The target is a LytTR family DNA-binding domain-containing protein from Lactobacillaceae, possibly a single domain of it: MVQIDQIIAIEVFENELTIYTHEKIYRLRGQLKKMTERINDGNFVQISKNTVINLNHLDSLETAFSGNMTAFLTDDLKFSVSRKYLTELKGQLGM

The starting binder is a nanobody of 117 residues: EVQLVESGGGLVQPGGSLRLSCVGSGRDIIFVPRGWYRQAPGQEPEFLARIRVRSRTTYADSVKGRFTISRDLAKSTVYLQMDYLKPEDTAVYYCNADLRGGGRDAWGQGTQVTVSS

A model of the two together, with the target as the first chain:
């Protein structure tokens, strides 16, 4: 069983969730929306169609050369932030 | 493009306090980690403190309890409150911005802090 505060980010691809933690990467079948609802923690914010991050593990947002933003998290993890989700993410950071 | 300017250094007696300021400008400045380092003559640079998004902070053991990092997002400014200063705190203090996507941090020009009678 994975403690919620250890979860860094969650990705989905073809109904397979990848859950990133400091110690281990877990893979299981499921839907991102249902997993986010089960976690029920306001620190988890969707940043693209397929990715949710834990804001407690977010280190920075930086603009890539392409103009898209990259979220840098702990353990050297990074994920692209889709334009559609960027405004919500900035709001959650007080920005 | 990212520019950082320190201020607030000076001469202070042992036991005194100073607050350093670091005004930042440039792309992504409010979204990247900001930190403080110091370097005394003949010594290696020393990390002191860092503040990340959502105000998550990290301190070096040598200053924990005496130094406090904070920020004002509206002014793009990061502060280092230094209390109970000792002669060994004498150094040039630098602020930085950690630019992980760009490969190099941004640094200020430095501000001198001298703790002496």
């Amino acid at each position: 069983m994975v403690q919620i505060d250890q979860i860094i980010a969650i990705e989905v691809f073809e109904n397979e969730l990848t859950i990133y933690t400091h110690e281990k990467i877990y893979r299981l079948r499921g839907q991102l929306k249902k997993m986010t609802e089960r976690i029920n923690d306001g620190n988890f914010v969707q940043i693209s169609k397929n990715t949710v991050i834990n804001l407690n593990h977010l280190d920075s947002l930086e603009t890539a050369f392409s103009g898209n933003m990259t979220a840098f998290l702990t353990d050297d993890l990074k994920f692209s932030v889709s334009r559609k989700y960027l405004t919500e993410l900035k709001g959650q950071l007080g920005m | 493009e990212v520019q950082l300017v320190e201020s607030g250094g000076g001469l202070v007696q042992p036991g005194g306090s100073l607050r350093l300021s670091c005004v930042g400008s440039g792309r992504d400045i409010i979204f990247v980690p900001r930190g403080w380092y110091r370097q005394a003559p003949g010594q290696e640079p020393e990390f002191l403190a860092r503040i990340r998004v959502r105000s998550r902070t990290t301190y070096a053991d040598s200053v924990k309890g005496r130094f406090t990092i904070s920020r004002d997002l509206a002014k793009s400014t990061v502060y280092l409150q230094m209390d109970y200063l000792k002669p060994e705190d004498t150094a040039v203090y630098y602020c930085n911005a950690d630019l992980r996507g760009g490969g190099r941090d941004a640094w200020g020009q430095g501000t001198q802090v001298t703790v002496s009678s």

The site centres on a target strand running from Asp59 to Ala64, which offers backbone hydrogen bonds and two acidic side chains, Asp59 and Glu62. The target's Leu58, Leu61, Leu93 and Met95 supply a hydrophobic surface, and its Phe72 lies on another strand. The binder's CDR1 pairs with the central strand, CDR2 gathers around target Asp59, and CDR3 reaches target Glu62 and Phe72.

Structures and binding outcomes alike are computed here, and none has been measured. Numbering is sequential along each chain and follows no antibody scheme. Each mutant is made from the working design, the best binder so far, and compared with it.

The first mutant carries R27S, D28E and P33F in CDR1. Binder Arg27 rests on target Thr63, binder Asp28 hydrogen-bonds to that threonine, and binder Pro33 touches target Ser60. Predicted binding is reduced. The new serine and glutamate find no steady partner, while the phenylalanine meets target Asp59. Losing the hold on Thr63 may explain the decline.

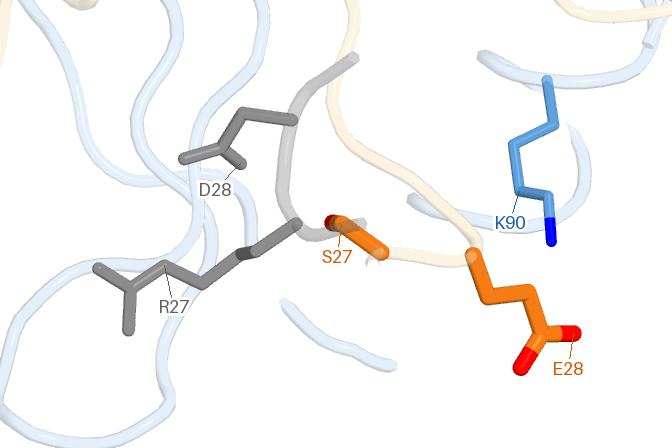
D28E and R27S near target Lys90, with the old binder laid onto the new pose, old side chains gray, new ones orange and target residues blue. Throughout, dashed lines are the polar contacts of just the one model drawn; the description keeps to bonds found in a majority of the models.

F31L, P33L and G102Y come next. Binder Phe31 pairs its backbone with target Leu61 and touches target Lys90 and Met95; the proline meets target Ser60, and the CDR3 glycine grazes target Glu62. Predicted affinity is lower. Binder Leu31 keeps the pairing and Tyr102 reaches target Phe65, but binder Leu33 scarcely makes contact. CDR1 also loses part of its hold on target Thr63, a possible cause.

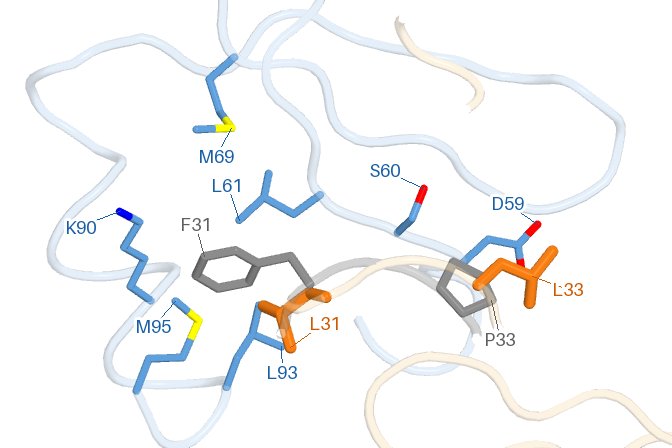
F31L and P33L with target Asp59, Ser60, Leu61, Lys90, Leu93 and Met95.

In CDR3, L99I and R100K replace a leucine that brushes target Glu62 and an arginine that forms a salt bridge with target Asp59. Predicted binding is improved, and both edits enter the working design. Binder Lys100 retains the arginine's contacts with target Glu62 and Phe72, but neither it nor binder Arg52 now forms a salt bridge with Asp59. Framework Leu73 of the binder newly touches target Gly94. These contacts do not readily explain the gain.

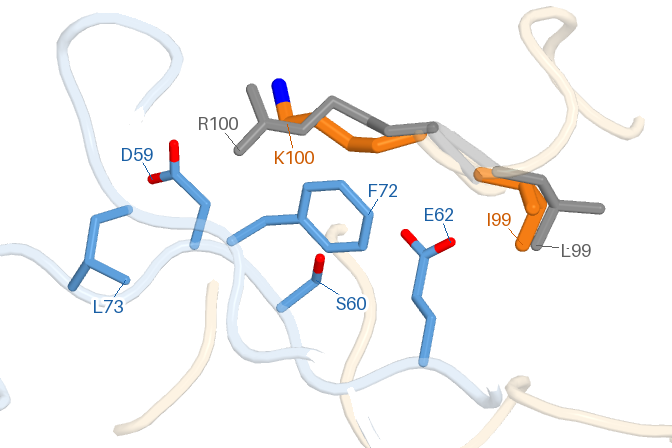
R100K and L99I with target Asp59, Glu62 and Phe72.

R27K, R54E and G101D alter all three loops. Binder Arg27 touches target Thr63, binder Arg54 hydrogen-bonds to target Asn43 and Asn56, and the glycine's backbone bonds to target Glu62. Predicted affinity decreases. The lysine stays on Thr63, but the glutamate loses both asparagine bonds and the aspartate sits close to Glu62. Lost bonds and charge repulsion probably both contribute.

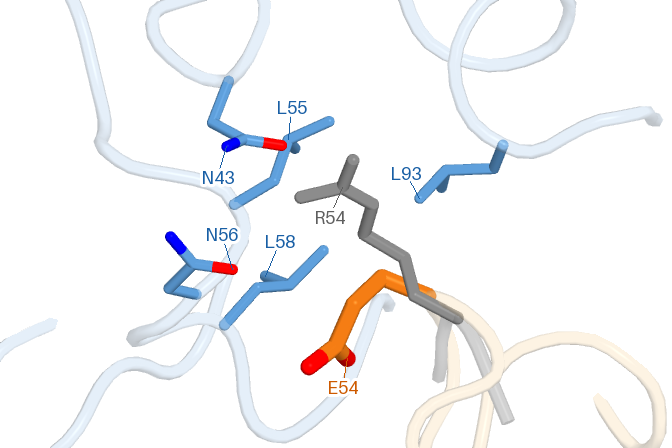
R54E with target Asn43, Leu55, Asn56 and Leu93.

Another mutant combines F31L, P33I and G101E. The phenylalanine lies on the hydrophobic surface, the proline only skims target Asp59 and Ser60, and the glycine bonds to target Glu62. Predicted affinity increases, and all three edits are kept. Binder Ile33 settles against Asp59 and Ser60, and binder Glu101 against target Ala64 and Phe72. In CDR2, Arg52 regains its salt bridge and Val53 gains a backbone bond, both with target Asp59. A closer fit along the strand seems likely, though no edit can be credited alone.

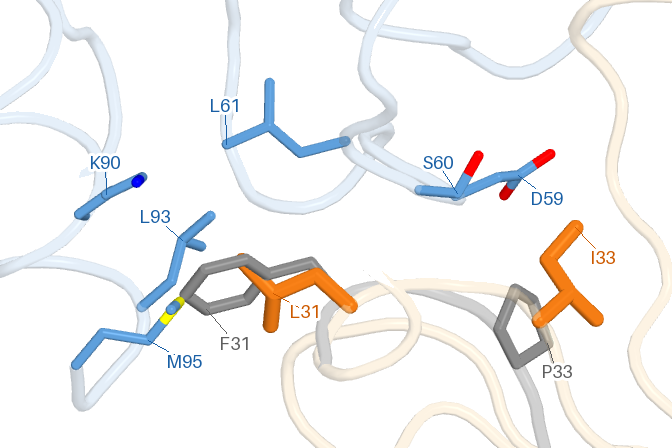
F31L and P33I with target Asp59, Ser60, Leu61 and Met95.

R52E and E101F change that salt-bridging arginine and the glutamate lying on target Ala64 and Phe72. Predicted binding is greatly reduced, and the complex cannot be modelled with confidence. An acid facing target Asp59 is a plausible cause, although the bulky phenylalanine may also interfere.

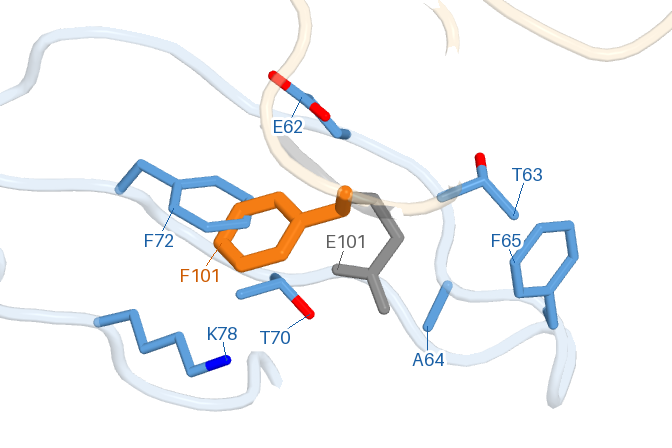
E101F laid onto the earlier design's pose, near target Glu62, Ala64 and Phe72.

I30E, R56K and K100R replace an isoleucine on target Met95, a CDR2 arginine salt-bridged to target Asp59, and a lysine on target Glu62 and Phe72. Predicted binding is essentially unchanged, so the working design stands. Binder Glu30 still touches Met95, binder Lys56 bonds to the backbone of target Leu55, Asn56 and Leu58, and binder Arg100 takes up a salt bridge with Asp59. One bridge may compensate for the other.

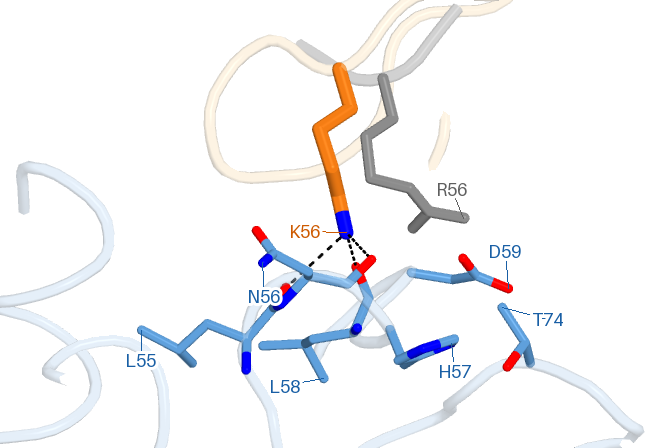
R56K with target Leu55, Asn56, Leu58 and Asp59.

The next edits are R52Y, I99T and G102A. Of the old residues, only the arginine has a substantial contact, its salt bridge with target Asp59. The combination is expected to reduce affinity. The tyrosine lies against Asp59 but cannot complement its charge, a likely cost, while the two CDR3 replacements add no contacts.

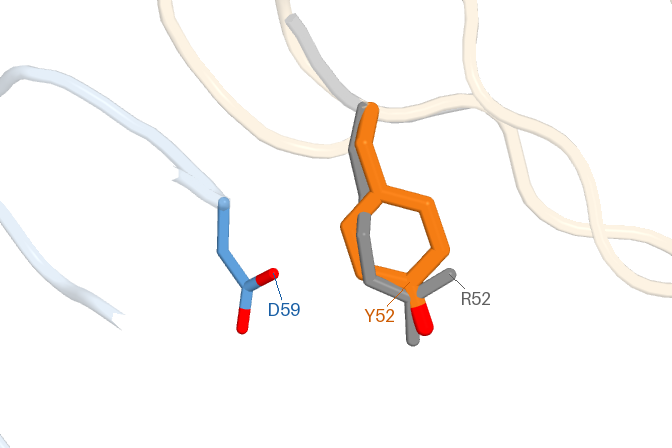
R52Y beside target Asp59.

R52S changes the same arginine, now alongside D98N and I99H at CDR3 positions that graze target Glu62. Predicted affinity is lower. The serine touches target Asp59, and binder Lys100 forms a salt bridge there instead. A charge supplied from CDR3 apparently does not make up for the changes.

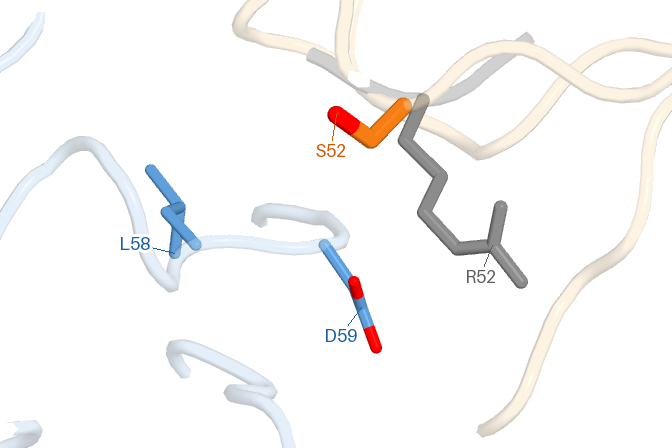
R52S with target Leu58 and Asp59.

D28Y and I99V replace an aspartate hydrogen-bonded to target Thr63 and an isoleucine at the fringe of target Glu62. Predicted affinity decreases sharply. The tyrosine has no lasting contact, the valine stays marginal, and binder Ile30 leaves target Met95. The aspartate may help to position CDR1.

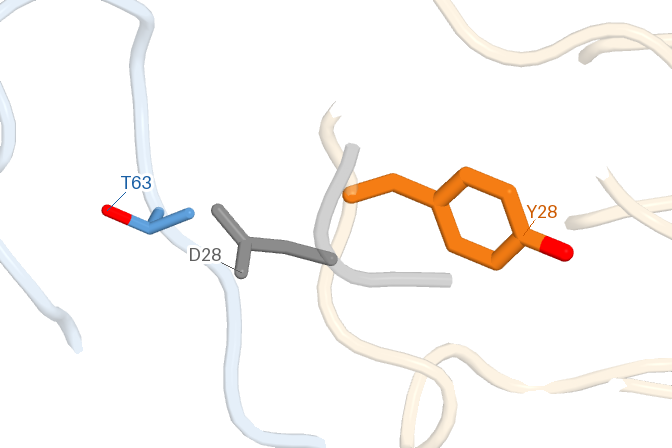
D28Y beside target Thr63.

D28R, V32H and I99V revisit those two positions and add binder Val32, which rests on target Glu62. Predicted binding is strongly reduced, with no reliable placement of the binder. Disruption of CDR1 is plausible, but I99V is shared with the preceding mutant and cannot be excluded.

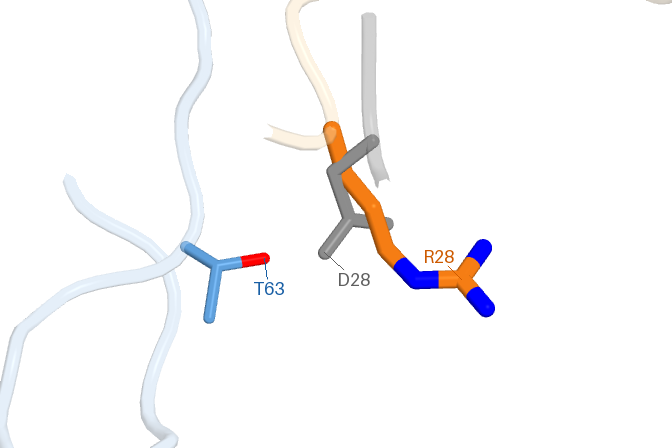
D28R beside target Thr63.

R52Q, I99L and G102Y affect the arginine paired with target Asp59, the marginal isoleucine and a glycine without a steady partner. Predicted affinity decreases. The glutamine touches Asp59 without a salt bridge, the CDR3 replacements gain nothing, and binder Ile30 and Leu31 part from target Met95 and Leu93, respectively. Either kind of loss could matter.

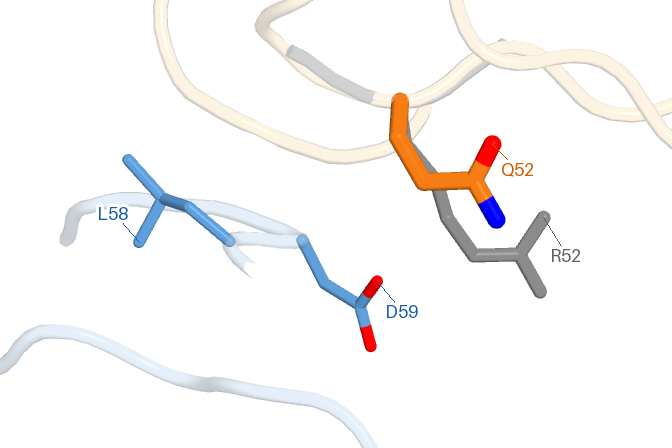
R52Q with target Leu58 and Asp59.

R52Q is then paired with L31I, changing both the partner of target Asp59 and the leucine on target Leu61, Leu93 and Met95. Predicted affinity is much lower. The isoleucine keeps those contacts and the glutamine hydrogen-bonds to Asp59, but binder Val53 loses its backbone bond. Branching close to the backbone at binder position 31 may compound the missing charge.

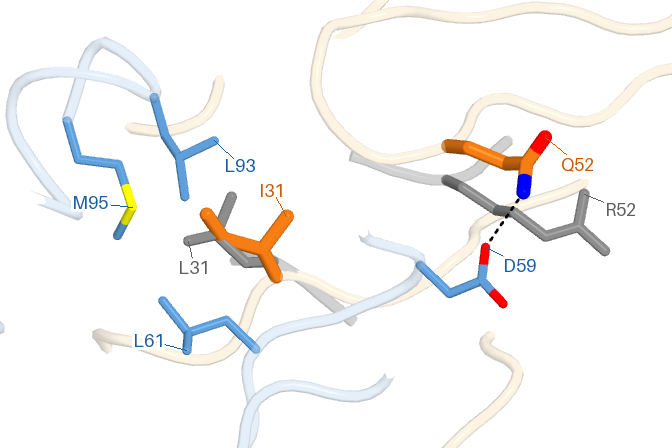
L31I and R52Q with target Asp59, Leu61, Leu93 and Met95.

I30F, V32H and R52K replace residues touching target Met95, Glu62 and Asp59, respectively. Predicted binding is reduced. The lysine preserves the salt bridge and the histidine stays on Glu62, but the phenylalanine finds no stable contact and binder Leu31 leaves target Leu93. Poorer CDR1 packing may be responsible, or lysine may be an imperfect substitute for arginine.

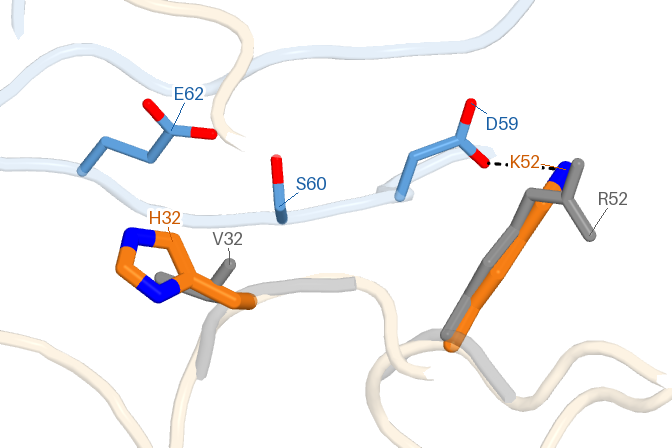
V32H and R52K with target Asp59, Ser60 and Glu62.

R52I and R56E exchange both CDR2 arginines that form salt bridges with target Asp59. The pair is expected to reduce affinity greatly. Neither new residue holds on to the target, probably because a nonpolar side chain and an acid offer little to an aspartate.

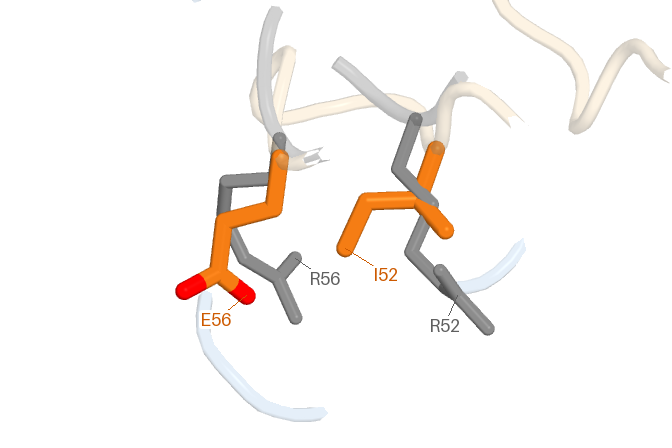
R56E and R52I, with the old binder laid onto the new pose.

L31K, V32I and K100M alter the leucine on the hydrophobic surface and two residues that touch target Glu62. Predicted affinity is far lower, and no dependable model of the complex emerges. Placing a charge among nonpolar residues while removing one beside Glu62 is a possible reason.

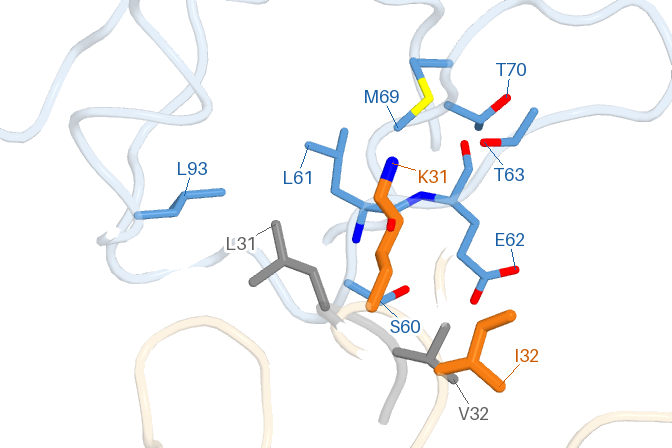
L31K and V32I laid onto the earlier design's pose, near target Leu61, Glu62 and Leu93.

V32N, V53L and R54S span CDR1 and CDR2. Binder Val32 touches target Glu62, binder Val53 lies along target Leu58 to Ser60, and binder Arg54 bonds to target Asn43 and Asn56. Predicted affinity is higher, and this mutant becomes the working design. The asparagine hydrogen-bonds to Glu62, the leucine extends to target Leu61 and Leu93, and the serine pairs its backbone with target Leu58. Together these gains appear to outweigh the arginine's lost bonds and some lost CDR1 packing.

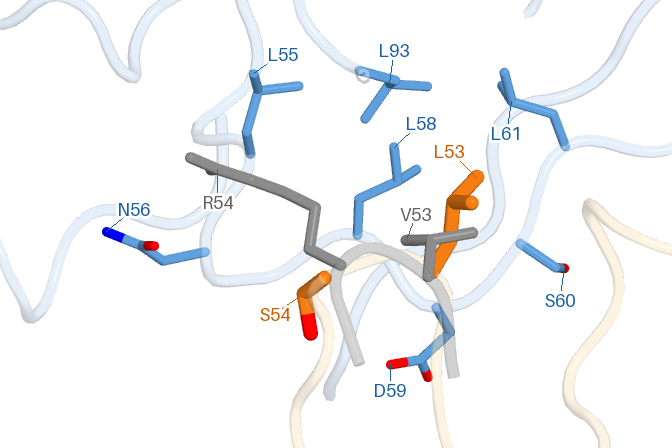
V53L and R54S with target Asn56, Leu58, Leu61 and Leu93.

S54T and E101L replace that serine, paired with target Leu58, and the glutamate on target Ala64 and Phe72. Predicted binding is greatly reduced. The threonine still bonds to Leu58, though no longer backbone to backbone, and the leucine trades Ala64 for contact with target Glu62. These shifts may contribute, but seem modest for so large an effect.

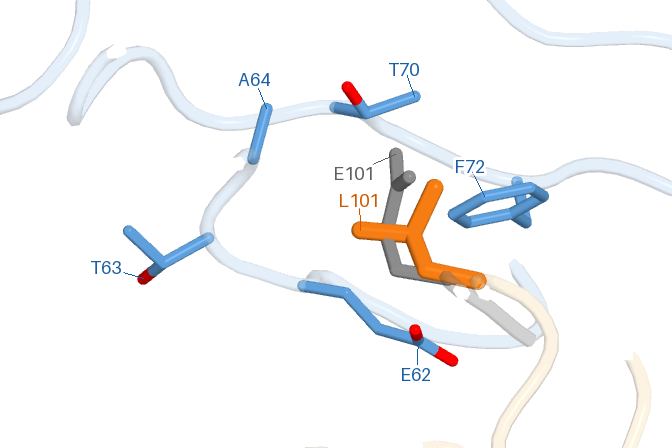
E101L with target Glu62, Ala64 and Phe72.

L31N, S54F and D98N change the residues paired with target Leu61 and Leu58, along with an aspartate that skims target Glu62. Predicted affinity decreases steeply, and the binder's placement becomes uncertain. A polar group on the hydrophobic surface, or an aromatic ring crowding the target loop, could be responsible.

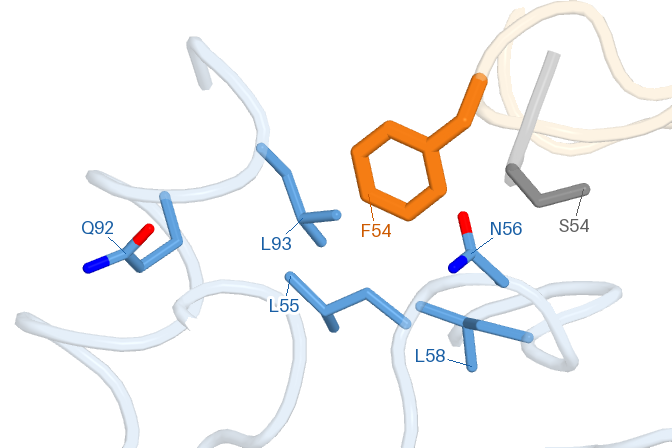
S54F with target Leu55, Asn56, Leu58 and Leu93.

The best design overall carries F31L, V32N, P33I, V53L, R54S, L99I, R100K and G101E, and its predicted binding is greatly improved over the start, with a confidently modelled interface: EVQLVESGGGLVQPGGSLRLSCVGSGRDIILNIRGWYRQAPGQEPEFLARIRLSSRTTYADSVKGRFTISRDLAKSTVYLQMDYLKPEDTAVYYCNADIKEGGRDAWGQGTQVTVSS

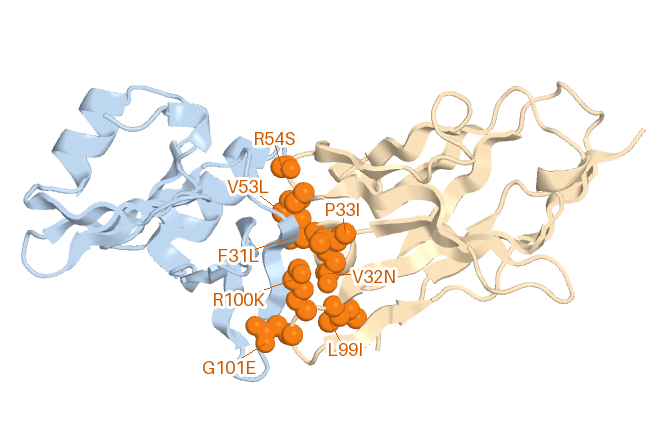
The final complex, with the target pale blue, the binder pale orange and side chains that differ from the start as orange spheres.

The predictions favor a binder whose backbone follows the target's strand and the loop before it. Binder positions 31, 53 and 54 pair with the backbone of target Leu61, Asp59 and Leu58, respectively, while the backbone at binder positions 100 and 101 bonds to target Glu62. Because edits always come in groups, the side-chain preferences are inferences.

On the binder, leucines at 31 and 53 suit the hydrophobic surface, and a small serine at 54 suits the backbone pairing. Target Asp59 is best met by binder Arg52 with Ile33 alongside, and target Glu62 by a hydrogen-bonding partner such as binder Asn32. The binder's Lys100 and Glu101 lay long side chains against target Phe72, and its Arg56 bonds to the target loop.

The predictions disfavor replacing binder Arg52, placing acids in CDR2, putting polar or beta-branched residues at binder position 31, and using leucine or phenylalanine at 101. They also favor keeping binder Asp28: although it is not among the final design's steady contacts, every mutant that replaces it has lower predicted affinity.